Mutations in a nanobody designed against a Chlamydiota acylphosphatase

The target was an acylphosphatase from Chlamydiota, or possibly one domain of it.

Target sequence: MHDEATYFLFRGRVQGVFFRATAKEIADRAGIKGFVRNLPGGEVELLAQGTQAQRAKLEKELLSAFCCTLVKKESRPLERSFDGFKIEF

Starting nanobody sequence: EVQLVESGGGLVQPGGSLRLSCAASGGTFSNDAFGWFRQAPGKEREFVAAIVWSISITAYADSVKGRFTISADNSKNTAYLQMNSLKPEDTAVYYCAKNGLHRGLDWGQGTLVTVSS

In silico complex, binder last:
């Protein structure tokens, strides 16, 4: 079993810095790598590299903490290595 | 319409402590998170700390981790920032923020913290 990446697209009250800071805290605690970033249209994208259990926990916690909708969830091959989890701009 | 009022700023010596308060009133606001940000002269506003109630998470900027503690009293719609071991580089206007009901953040007007000998 090896790590995979999942791409998430969130819509709703997600572009406040709290969403991104919370995502980073969850990811850092779980050892998830990747990034979270605001998109111009008001959505937030998040790429999570980790085990399926780690990615599922991140998804569940964000959806339970914020009033938001998961618009897209796609598995992605590992295309690059990440050096931890970062808030990108 | 939600109003956030910060208090507790002032002049303090390096190594000292200060406790900021942020009271939310008016309007309708979600009970999901409070946050603190700061802006030093000539710099961009930066994240300091957040508390997210529903998942029991506090988050801190690396520059304040171990020195600052965020807390909240939900019955009073008030958040606090305990700032210990203050350094001159902590000098800034500190802003409270809260998730708005529909979008964005609701911001306070700020309270000045000056750390100087």
């Amino acid at each position: 079993m090896h790590d995979e990446a999942t791409y998430f697209l969130f819509r709703g009250r997600v572009q406040g810095v709290f969403f991104r800071a919370t995502a980073k805290e969850i990811a850092d605690r779980a050892g998830i790598k990747g990034f979270v970033r605001n998109l111009p249209g008001g959505e937030v994208e998040l790429l999570a590299q980790g085990t399926q259990a780690q990615r599922a926990k991140l998804e569940k916690e964000l959806l339970s903490a914020f009033c938001c909708t998961l618009v897209k969830k796609e598995s992605r091959p590992l295309e690059r290595s990440f050096d931890g989890f970062k808030i990108e701009f | 319409e939600v109003q956030l009022v910060e208090s507790g700023g002032g002049l303090v010596q390096p190594g000292g402590s200060l406790r900021l308060s942020c009271a939310a009133s008016g309007g309708t606001f979600s009970n999901d998170a409070f946050g603190w940000f700061r802006q030093a002269p000539g710099k961009e506003r930066e994240f300091v700390a957040a508390i997210v109630w529903s998942i029991s998470i506090t988050a801190y900027a690396d520059s304040v981790k171990g020195r600052f503690t965020i807390s909240a009293d939900n019955s009073k719609n008030t958040a606090y920032l305990q700032m210990n071991s203050l350094k001159p580089e902590d000098t800034a206007v500190y802003y409270c923020a809260k998730n708005g009901l529909h979008r964005g953040l609701d911001w306070g007007q700020g309270t000045l913290v000056t750390v100087s000998s």

Binding was never measured, and all structures and outcomes described here are computational predictions.

The first candidate carried A50V in CDR2 of the nanobody. The starting design had no reliable placement on the target, so Ala50 had no assignable contacts. Computed binding went up, and the candidate became the current lead. Val50 rested against target Phe18, suggesting that the branched side chain supplied nonpolar surface where alanine was too short.

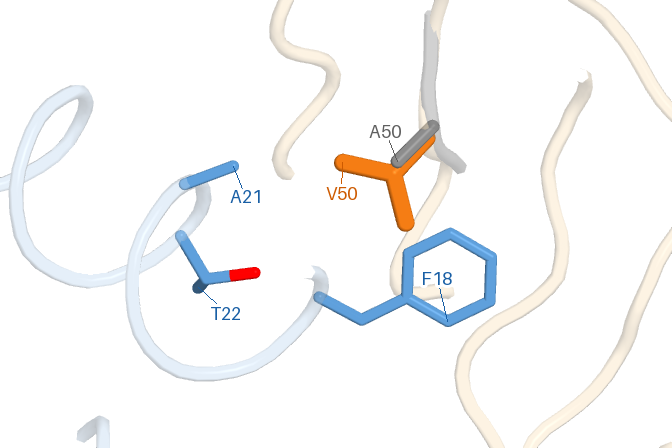
A50V beside target Phe18, Ala21 and Thr22, with the old side chain in gray, the new one in orange and target residues in blue. The close-ups each come from a single predicted structure, whose polar contacts are dashed; a bond that most other predictions lack is treated as absent in the text.

I57V and A59H were then combined in CDR2. Ile57 had lain against the target helix at Glu25, Ile26 and Arg29, and Ala59 against target Ala21. The pair was predicted to diminish binding and was dropped. Val57 retained only target Glu25, while His59 contacted target Ala21, Lys24 and Glu25, hydrogen bonding to the glutamate. Nanobody Phe47 also lost target Val17. The added polar contacts apparently did not make up for the lost packing.

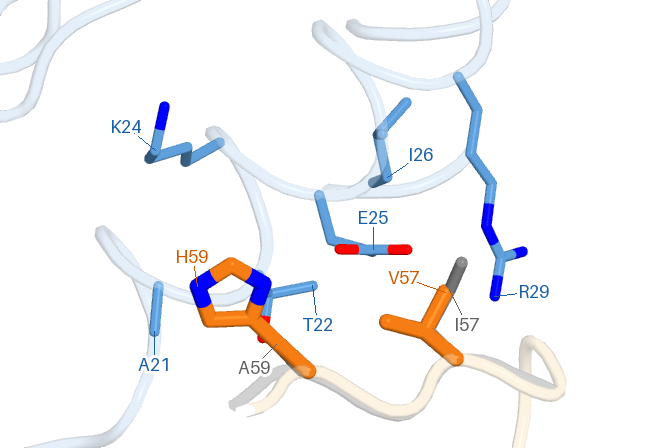
I57V and A59H with target Ala21, Lys24, Glu25, Ile26 and Arg29.

The next candidate paired T58S in CDR2 with R103G in CDR3. Thr58 had only grazed target Glu25 and Arg29, as Arg103 had target Gly16. Computed binding was essentially unchanged, and neither mutation was kept. Ser58 had the same faint contacts and Gly103 brushed target Arg13, so both original side chains seemed dispensable in this design.

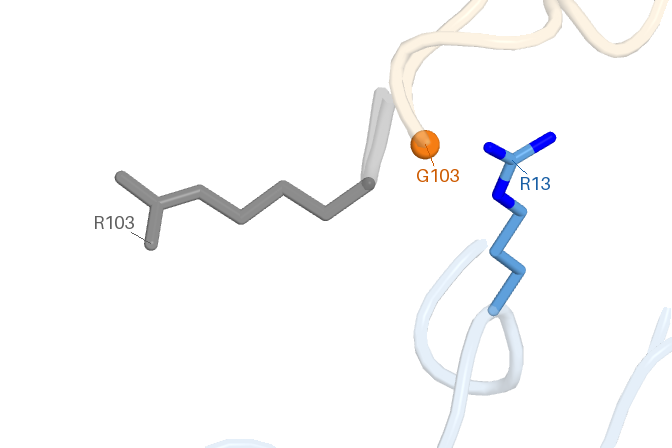
R103G near target Arg13.

H102S replaced a CDR3 histidine that just reached target Arg13. It was expected neither to help nor to hurt, and the current lead stood. Ser102 was equally marginal to that arginine, which implied that the histidine ring had contributed little.

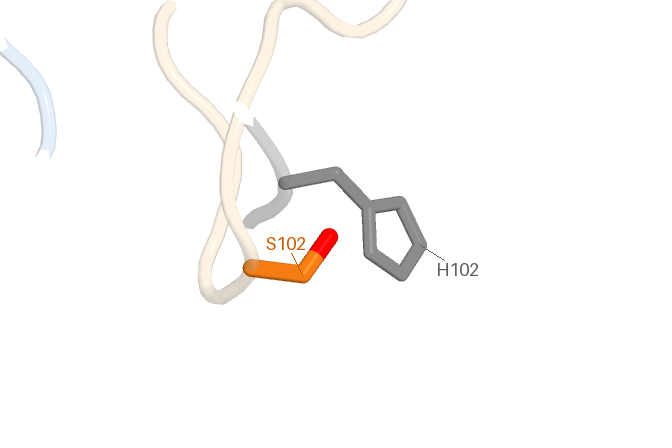
H102S, with no target residue near enough to be drawn.

A33F in CDR1 was tested with I55S in CDR2. Ala33 had sat against target Phe18 and Phe66, and Ile55 against target Glu61 and Ala65. Computed binding went down sharply, and the pair was discarded. The nanobody could no longer be placed reliably. A phenyl ring may have crowded the target's aromatic residues, or serine may have removed useful packing at position 55.

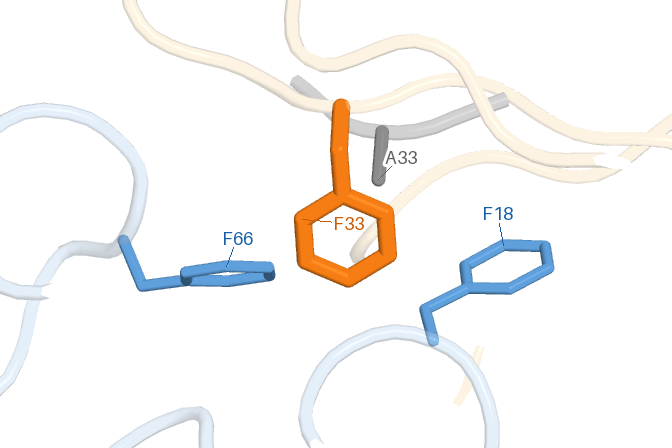
A33F with target Phe18 and Phe66.

Another candidate carried I57T and A59L, replacing the isoleucine that met target Glu25, Ile26 and Arg29 and the alanine that met target Ala21. These mutations were expected to hurt considerably and were not retained. No well-defined complex emerged. Threonine offers less nonpolar surface than isoleucine and leucine needs more room than alanine, so either could have disturbed the fit along the helix.

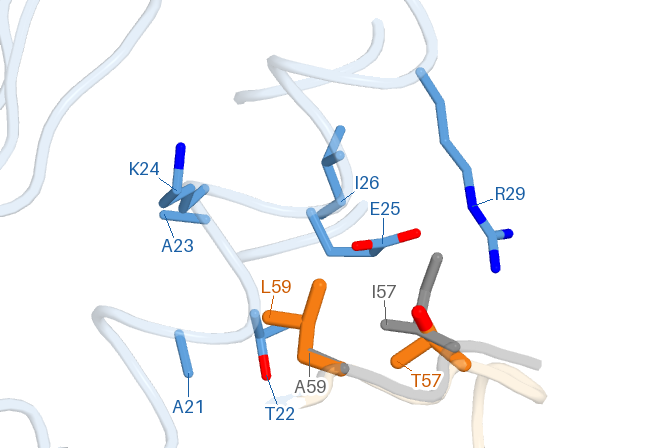
I57T and A59L, superimposed on the current lead's pose, with target Ala21 through Ile26 and Arg29.

A59N changed only the alanine facing target Ala21. Alone, it was predicted to diminish binding greatly, so Ala59 stayed. The binding mode became uncertain, perhaps because a polar amide was poorly accommodated against the target's methyl group. Size could not be the whole explanation, since the candidate with the larger His59 had kept a defined placement.

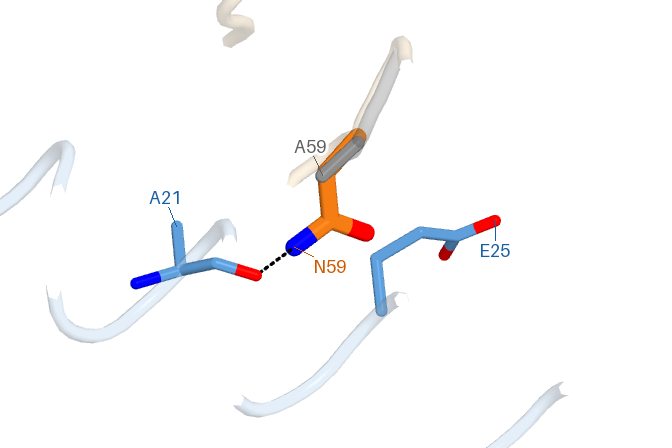
A59N beside target Ala21 and Glu25.

V50R put arginine in place of the valine resting on target Phe18. Computed binding went down, and valine was retained. The complex was too uncertain to show where Arg50 lay. Together with the alanine result, this suggested that the site suited a medium-sized hydrophobic group better than a very short or a long, charged one.

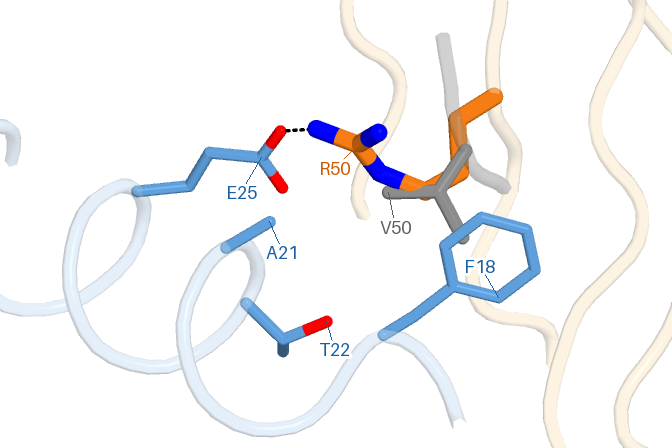
V50R with target Phe18, Ala21, Thr22 and Glu25.

F34M, T58S and L101P altered CDR1, CDR2 and CDR3 together. The original residues made only glancing contacts: Phe34 with target Phe18, Thr58 with target Glu25 and Arg29, and Leu101 with target Arg13. No appreciable change in binding was predicted, and the current lead remained. Each replacement stayed at the fringe of the same target residues, which probably explained the tolerance.

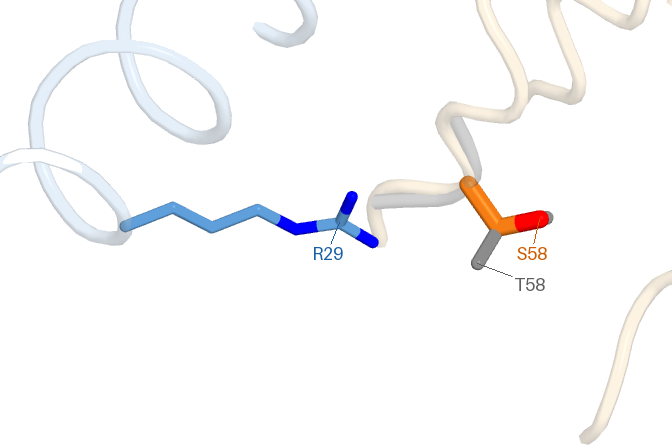
T58S near target Arg29.

F34M and T58S were also tried with H102S, again changing residues at the edge of target Phe18, Glu25, Arg29 and Arg13. Computed binding held about level, and the set was not adopted. Met34 and Ser58 remained peripheral, while Ser102 formed a backbone hydrogen bond with target Arg13. An extra hydrogen bond thus brought no evident gain, possibly because water competes well for exposed polar groups.

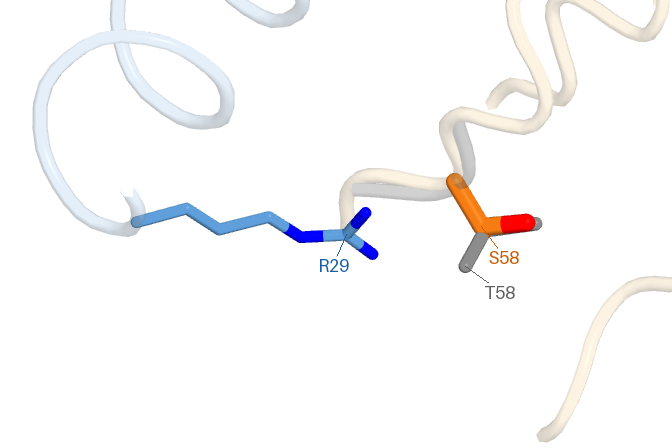
T58S in this candidate, shown with target Arg29.

A further candidate combined G35A in CDR1, I57T in CDR2 and L101E in CDR3. Gly35 and Leu101 had scarcely reached target Phe18 and Arg13, respectively, whereas Ile57 was seated on target Glu25, Ile26 and Arg29. A large drop in computed binding ruled the combination out. Its contacts could not be assigned. The recurrence of I57T made lost helix packing a plausible cause, although the added methyl group or negative charge could also have mattered.

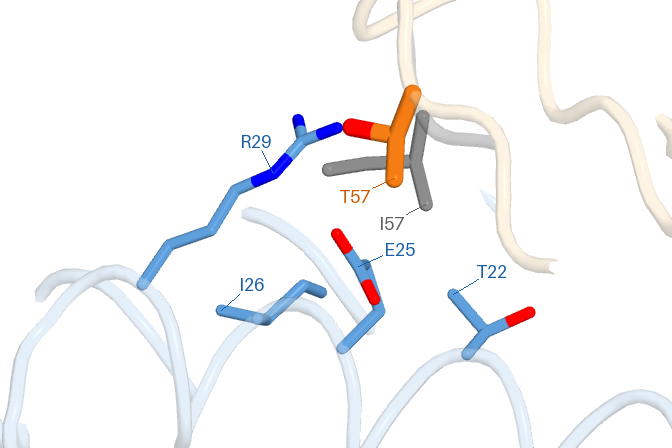
I57T with target Thr22, Glu25, Ile26 and Arg29.

S54G and I55L in CDR2 were introduced with A97K in CDR3. Ser54 had skimmed target Ser64 and Ala65, Ile55 had leaned on target Glu61 and Ala65, and Ala97 had just reached target Phe18. The set was expected to hurt and was left behind. No dependable arrangement was obtained. Greater loop flexibility, altered branching at position 55 and a long charged side chain at position 97 were all possible reasons.

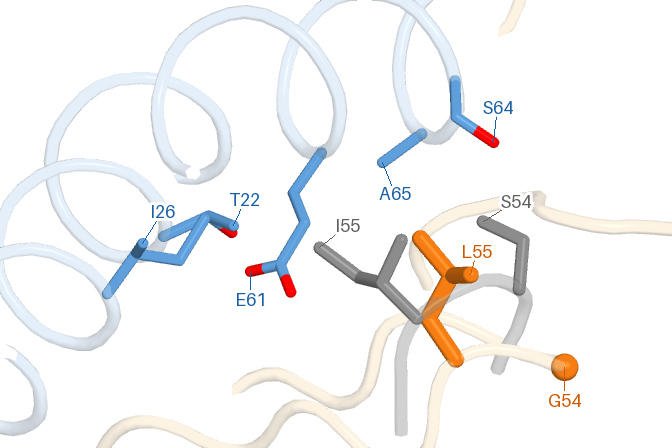
I55L and S54G with target residues including Glu61, Ser64 and Ala65.

I55V and I57Q replaced the CDR2 isoleucines that contacted target Glu61 and Ala65, and target Glu25, Ile26 and Arg29, respectively. Together they were predicted to diminish binding severely, and both isoleucines were kept. The candidate had no settled position on the target. Both mutations reduced hydrophobic surface, which this loop may have needed to engage the target helices.

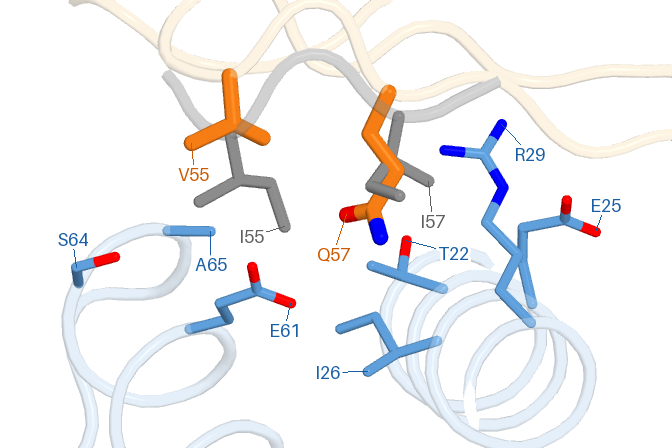
I57Q and I55V, overlaid on the current lead's pose, with target residues including Glu25, Ile26, Arg29, Glu61 and Ala65.

The reversion V50A was accompanied by R103G and L105H in CDR3. Val50 and Leu105 had both pressed against target Phe18, while Arg103 had grazed target Gly16. Computed binding went down, leaving the current lead in place. As with the starting design, no reliable complex was predicted. Undoing A50V may have been sufficient to explain this, but the effects of the other mutations were not separated.

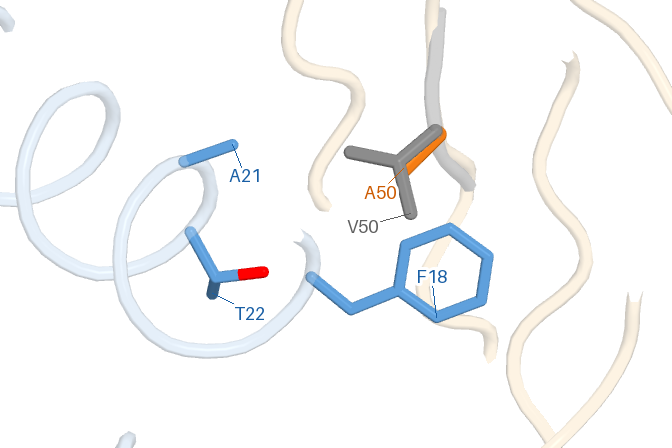
V50A beside target Phe18, Ala21 and Thr22.

A33N and V50R changed residues that both contacted target Phe18, with Ala33 also meeting target Phe66. This pair was expected to hurt badly and was rejected. The new side chains could not be located with confidence. Because the loss exceeded that with V50R alone, asparagine probably added a penalty, as might be expected for a polar amide facing aromatic rings.

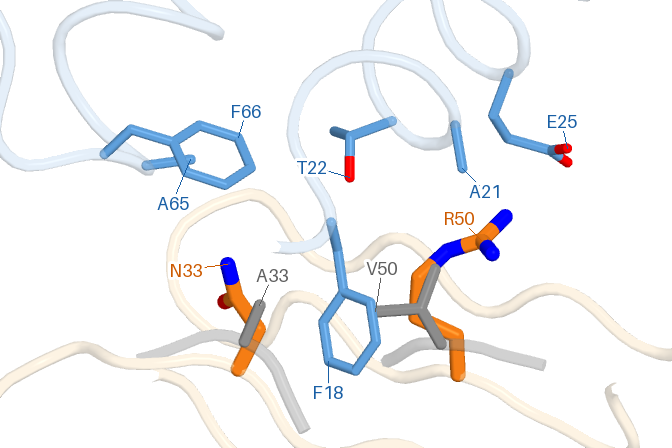
V50R and A33N with target residues including Phe18, Ala21, Thr22 and Phe66.

T58W and A59L enlarged neighboring CDR2 residues. Thr58 had been marginal to target Glu25 and Arg29, and Ala59 had sat on target Ala21. Computed binding went down steeply, and neither mutation was carried forward. The interface was left undefined. Tryptophan may have been too bulky, but every candidate that replaced Ala59 had fared worse, consistent with a preference for alanine there.

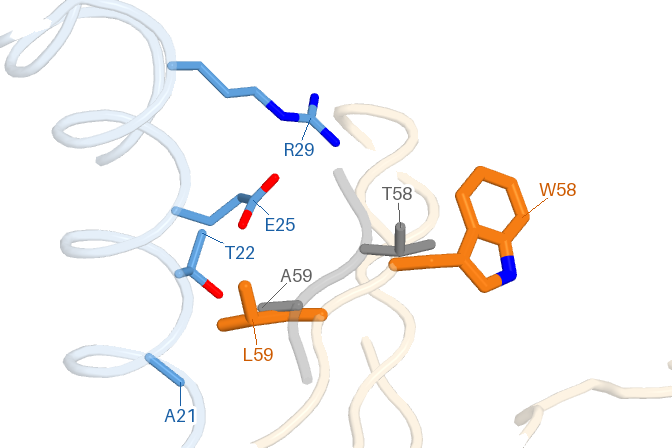
A59L and T58W with target Ala21, Thr22, Glu25 and Arg29.

A33P in CDR1 was combined with N99L and L101P in CDR3. Ala33 had contacted target Phe18 and Phe66. Asn99 had only brushed target Arg13, Phe18 and Phe66, and Leu101 had grazed target Arg13. The combination was predicted to boost binding and became the current lead, with Val50 retained.

Pro33 lay against target Phe66, Leu99 met target Val17 and Phe66, and Pro101 had no consistent target contact. Elsewhere, nanobody Ser56 gained a backbone hydrogen bond to target Arg29, and Ile55 exchanged target Ala65 for Ile26. Target Val17 gained nanobody Leu105 but lost the framework residues Phe37 and Phe47. Leucine plausibly suited the hydrophobic patch better than asparagine, and the compact, nonpolar Pro33 may have fitted where phenylalanine and asparagine had not. No mutation could be credited alone, although L101P had earlier been part of a neutral set.

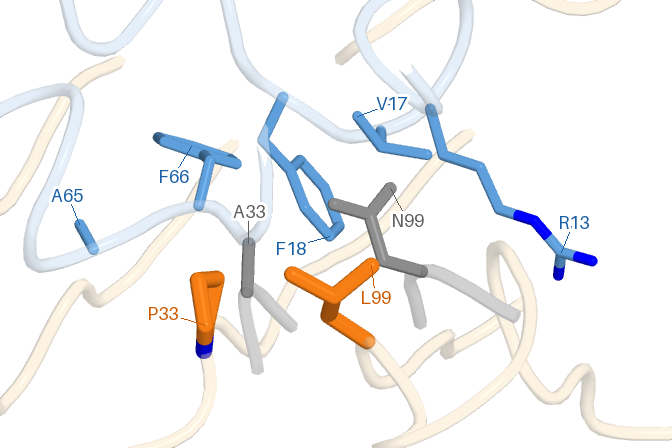
N99L and A33P with target Arg13, Val17, Phe18, Ala65 and Phe66.

R103G and L105K were made in CDR3 of this design, where Arg103 now lay against target Arg13 and Leu105 against target Val17 and Phe18. Computed binding went up, and both mutations entered the current lead. Gly103 scarcely reached target Arg13, which formed a salt bridge with nanobody Asp32, and Lys105 kept the contact with target Phe18. Nanobody Pro33 gained target Phe18 and Phe37 regained target Val17, while Leu99 lost target Val17 and Ala59 lost a contact with target Glu25.

Removing a like charge may have freed target Arg13 to pair with the aspartate, while lysine's methylene chain could partly substitute for leucine. The mutations were not tested separately, however, and R103G had shown no benefit alongside T58S in the earlier background.

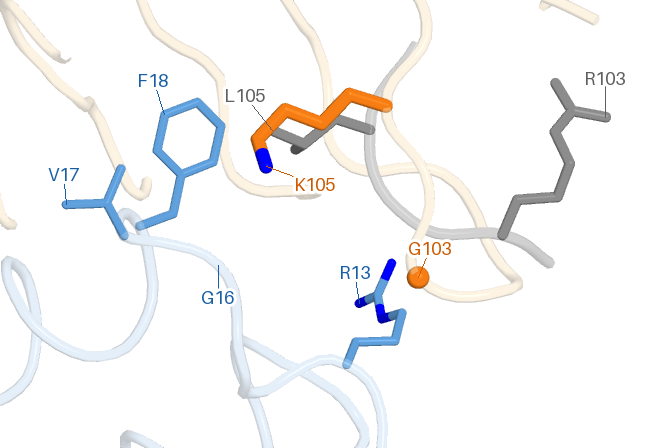
L105K and R103G with target Arg13, Gly16, Val17 and Phe18.

S54I replaced a CDR2 serine that lightly touched target Ala65. It was expected to make little difference, and serine was kept. Ile54 did make closer contact with that alanine, so the contacts alone did not explain the lack of gain.

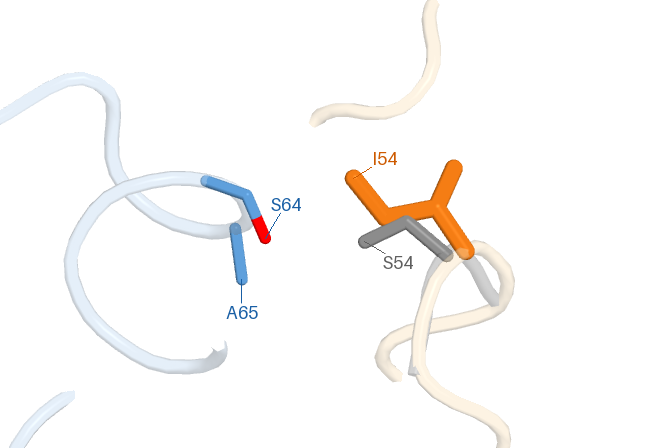
S54I beside target Ser64 and Ala65.

The best design overall carried A33P, A50V, N99L, L101P, R103G and L105K. Its computed binding was far above that of the starting nanobody, although confidence in the predicted interface was only moderate.

Final nanobody sequence: EVQLVESGGGLVQPGGSLRLSCAASGGTFSNDPFGWFRQAPGKEREFVAVIVWSISITAYADSVKGRFTISADNSKNTAYLQMNSLKPEDTAVYYCAKLGPHGGKDWGQGTLVTVSS

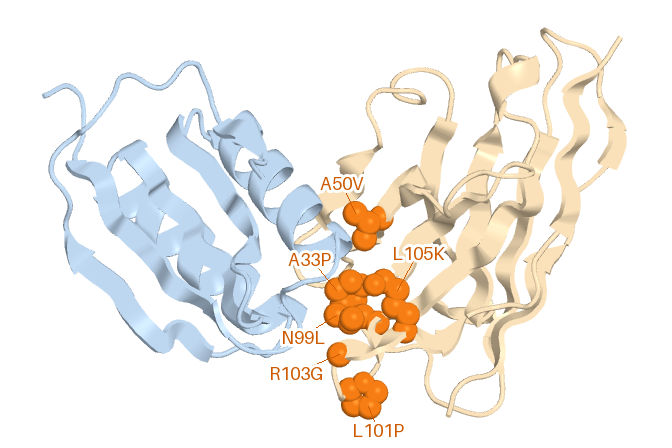
The final complex, with the target in pale blue, the nanobody in pale orange and side chains that differ from the start as orange spheres.

The predictions favored nonpolar coverage of target Val17, Phe18 and Phe66. In the final nanobody this came from a compact Pro33, a medium-sized Val50, Leu99, Lys105 (presumably through its hydrocarbon portion) and the framework rings of Phe37 and Phe47. Along the target helices, they favored isoleucine at nanobody position 55, against target Glu61 and Ala65, and at position 57, against target Thr22, Glu25, Ile26 and Arg29, with alanine at position 59 facing target Ala21. Nanobody Val52 also met target Thr22. Polar contacts completed the site: target Arg13 formed a salt bridge with nanobody Asp32 and a backbone hydrogen bond with Gly100, and target Arg29 formed a backbone hydrogen bond with nanobody Ser56. Positions 32, 37, 47, 52, 56 and 100 were never varied, so their roles rested on modelled contacts alone.

The predictions disfavored candidates with alanine or arginine at position 50, phenylalanine or asparagine at position 33, or any tested replacement of Ile55, Ile57 or Ala59, though most of this evidence came from combined mutations. Peripheral changes such as F34M, S54I, T58S and H102S offered little. Overall, the favored binder had closely fitting hydrophobic side chains on the aromatic patch and the helices, and offered target Arg13 an acidic partner with no second arginine beside it.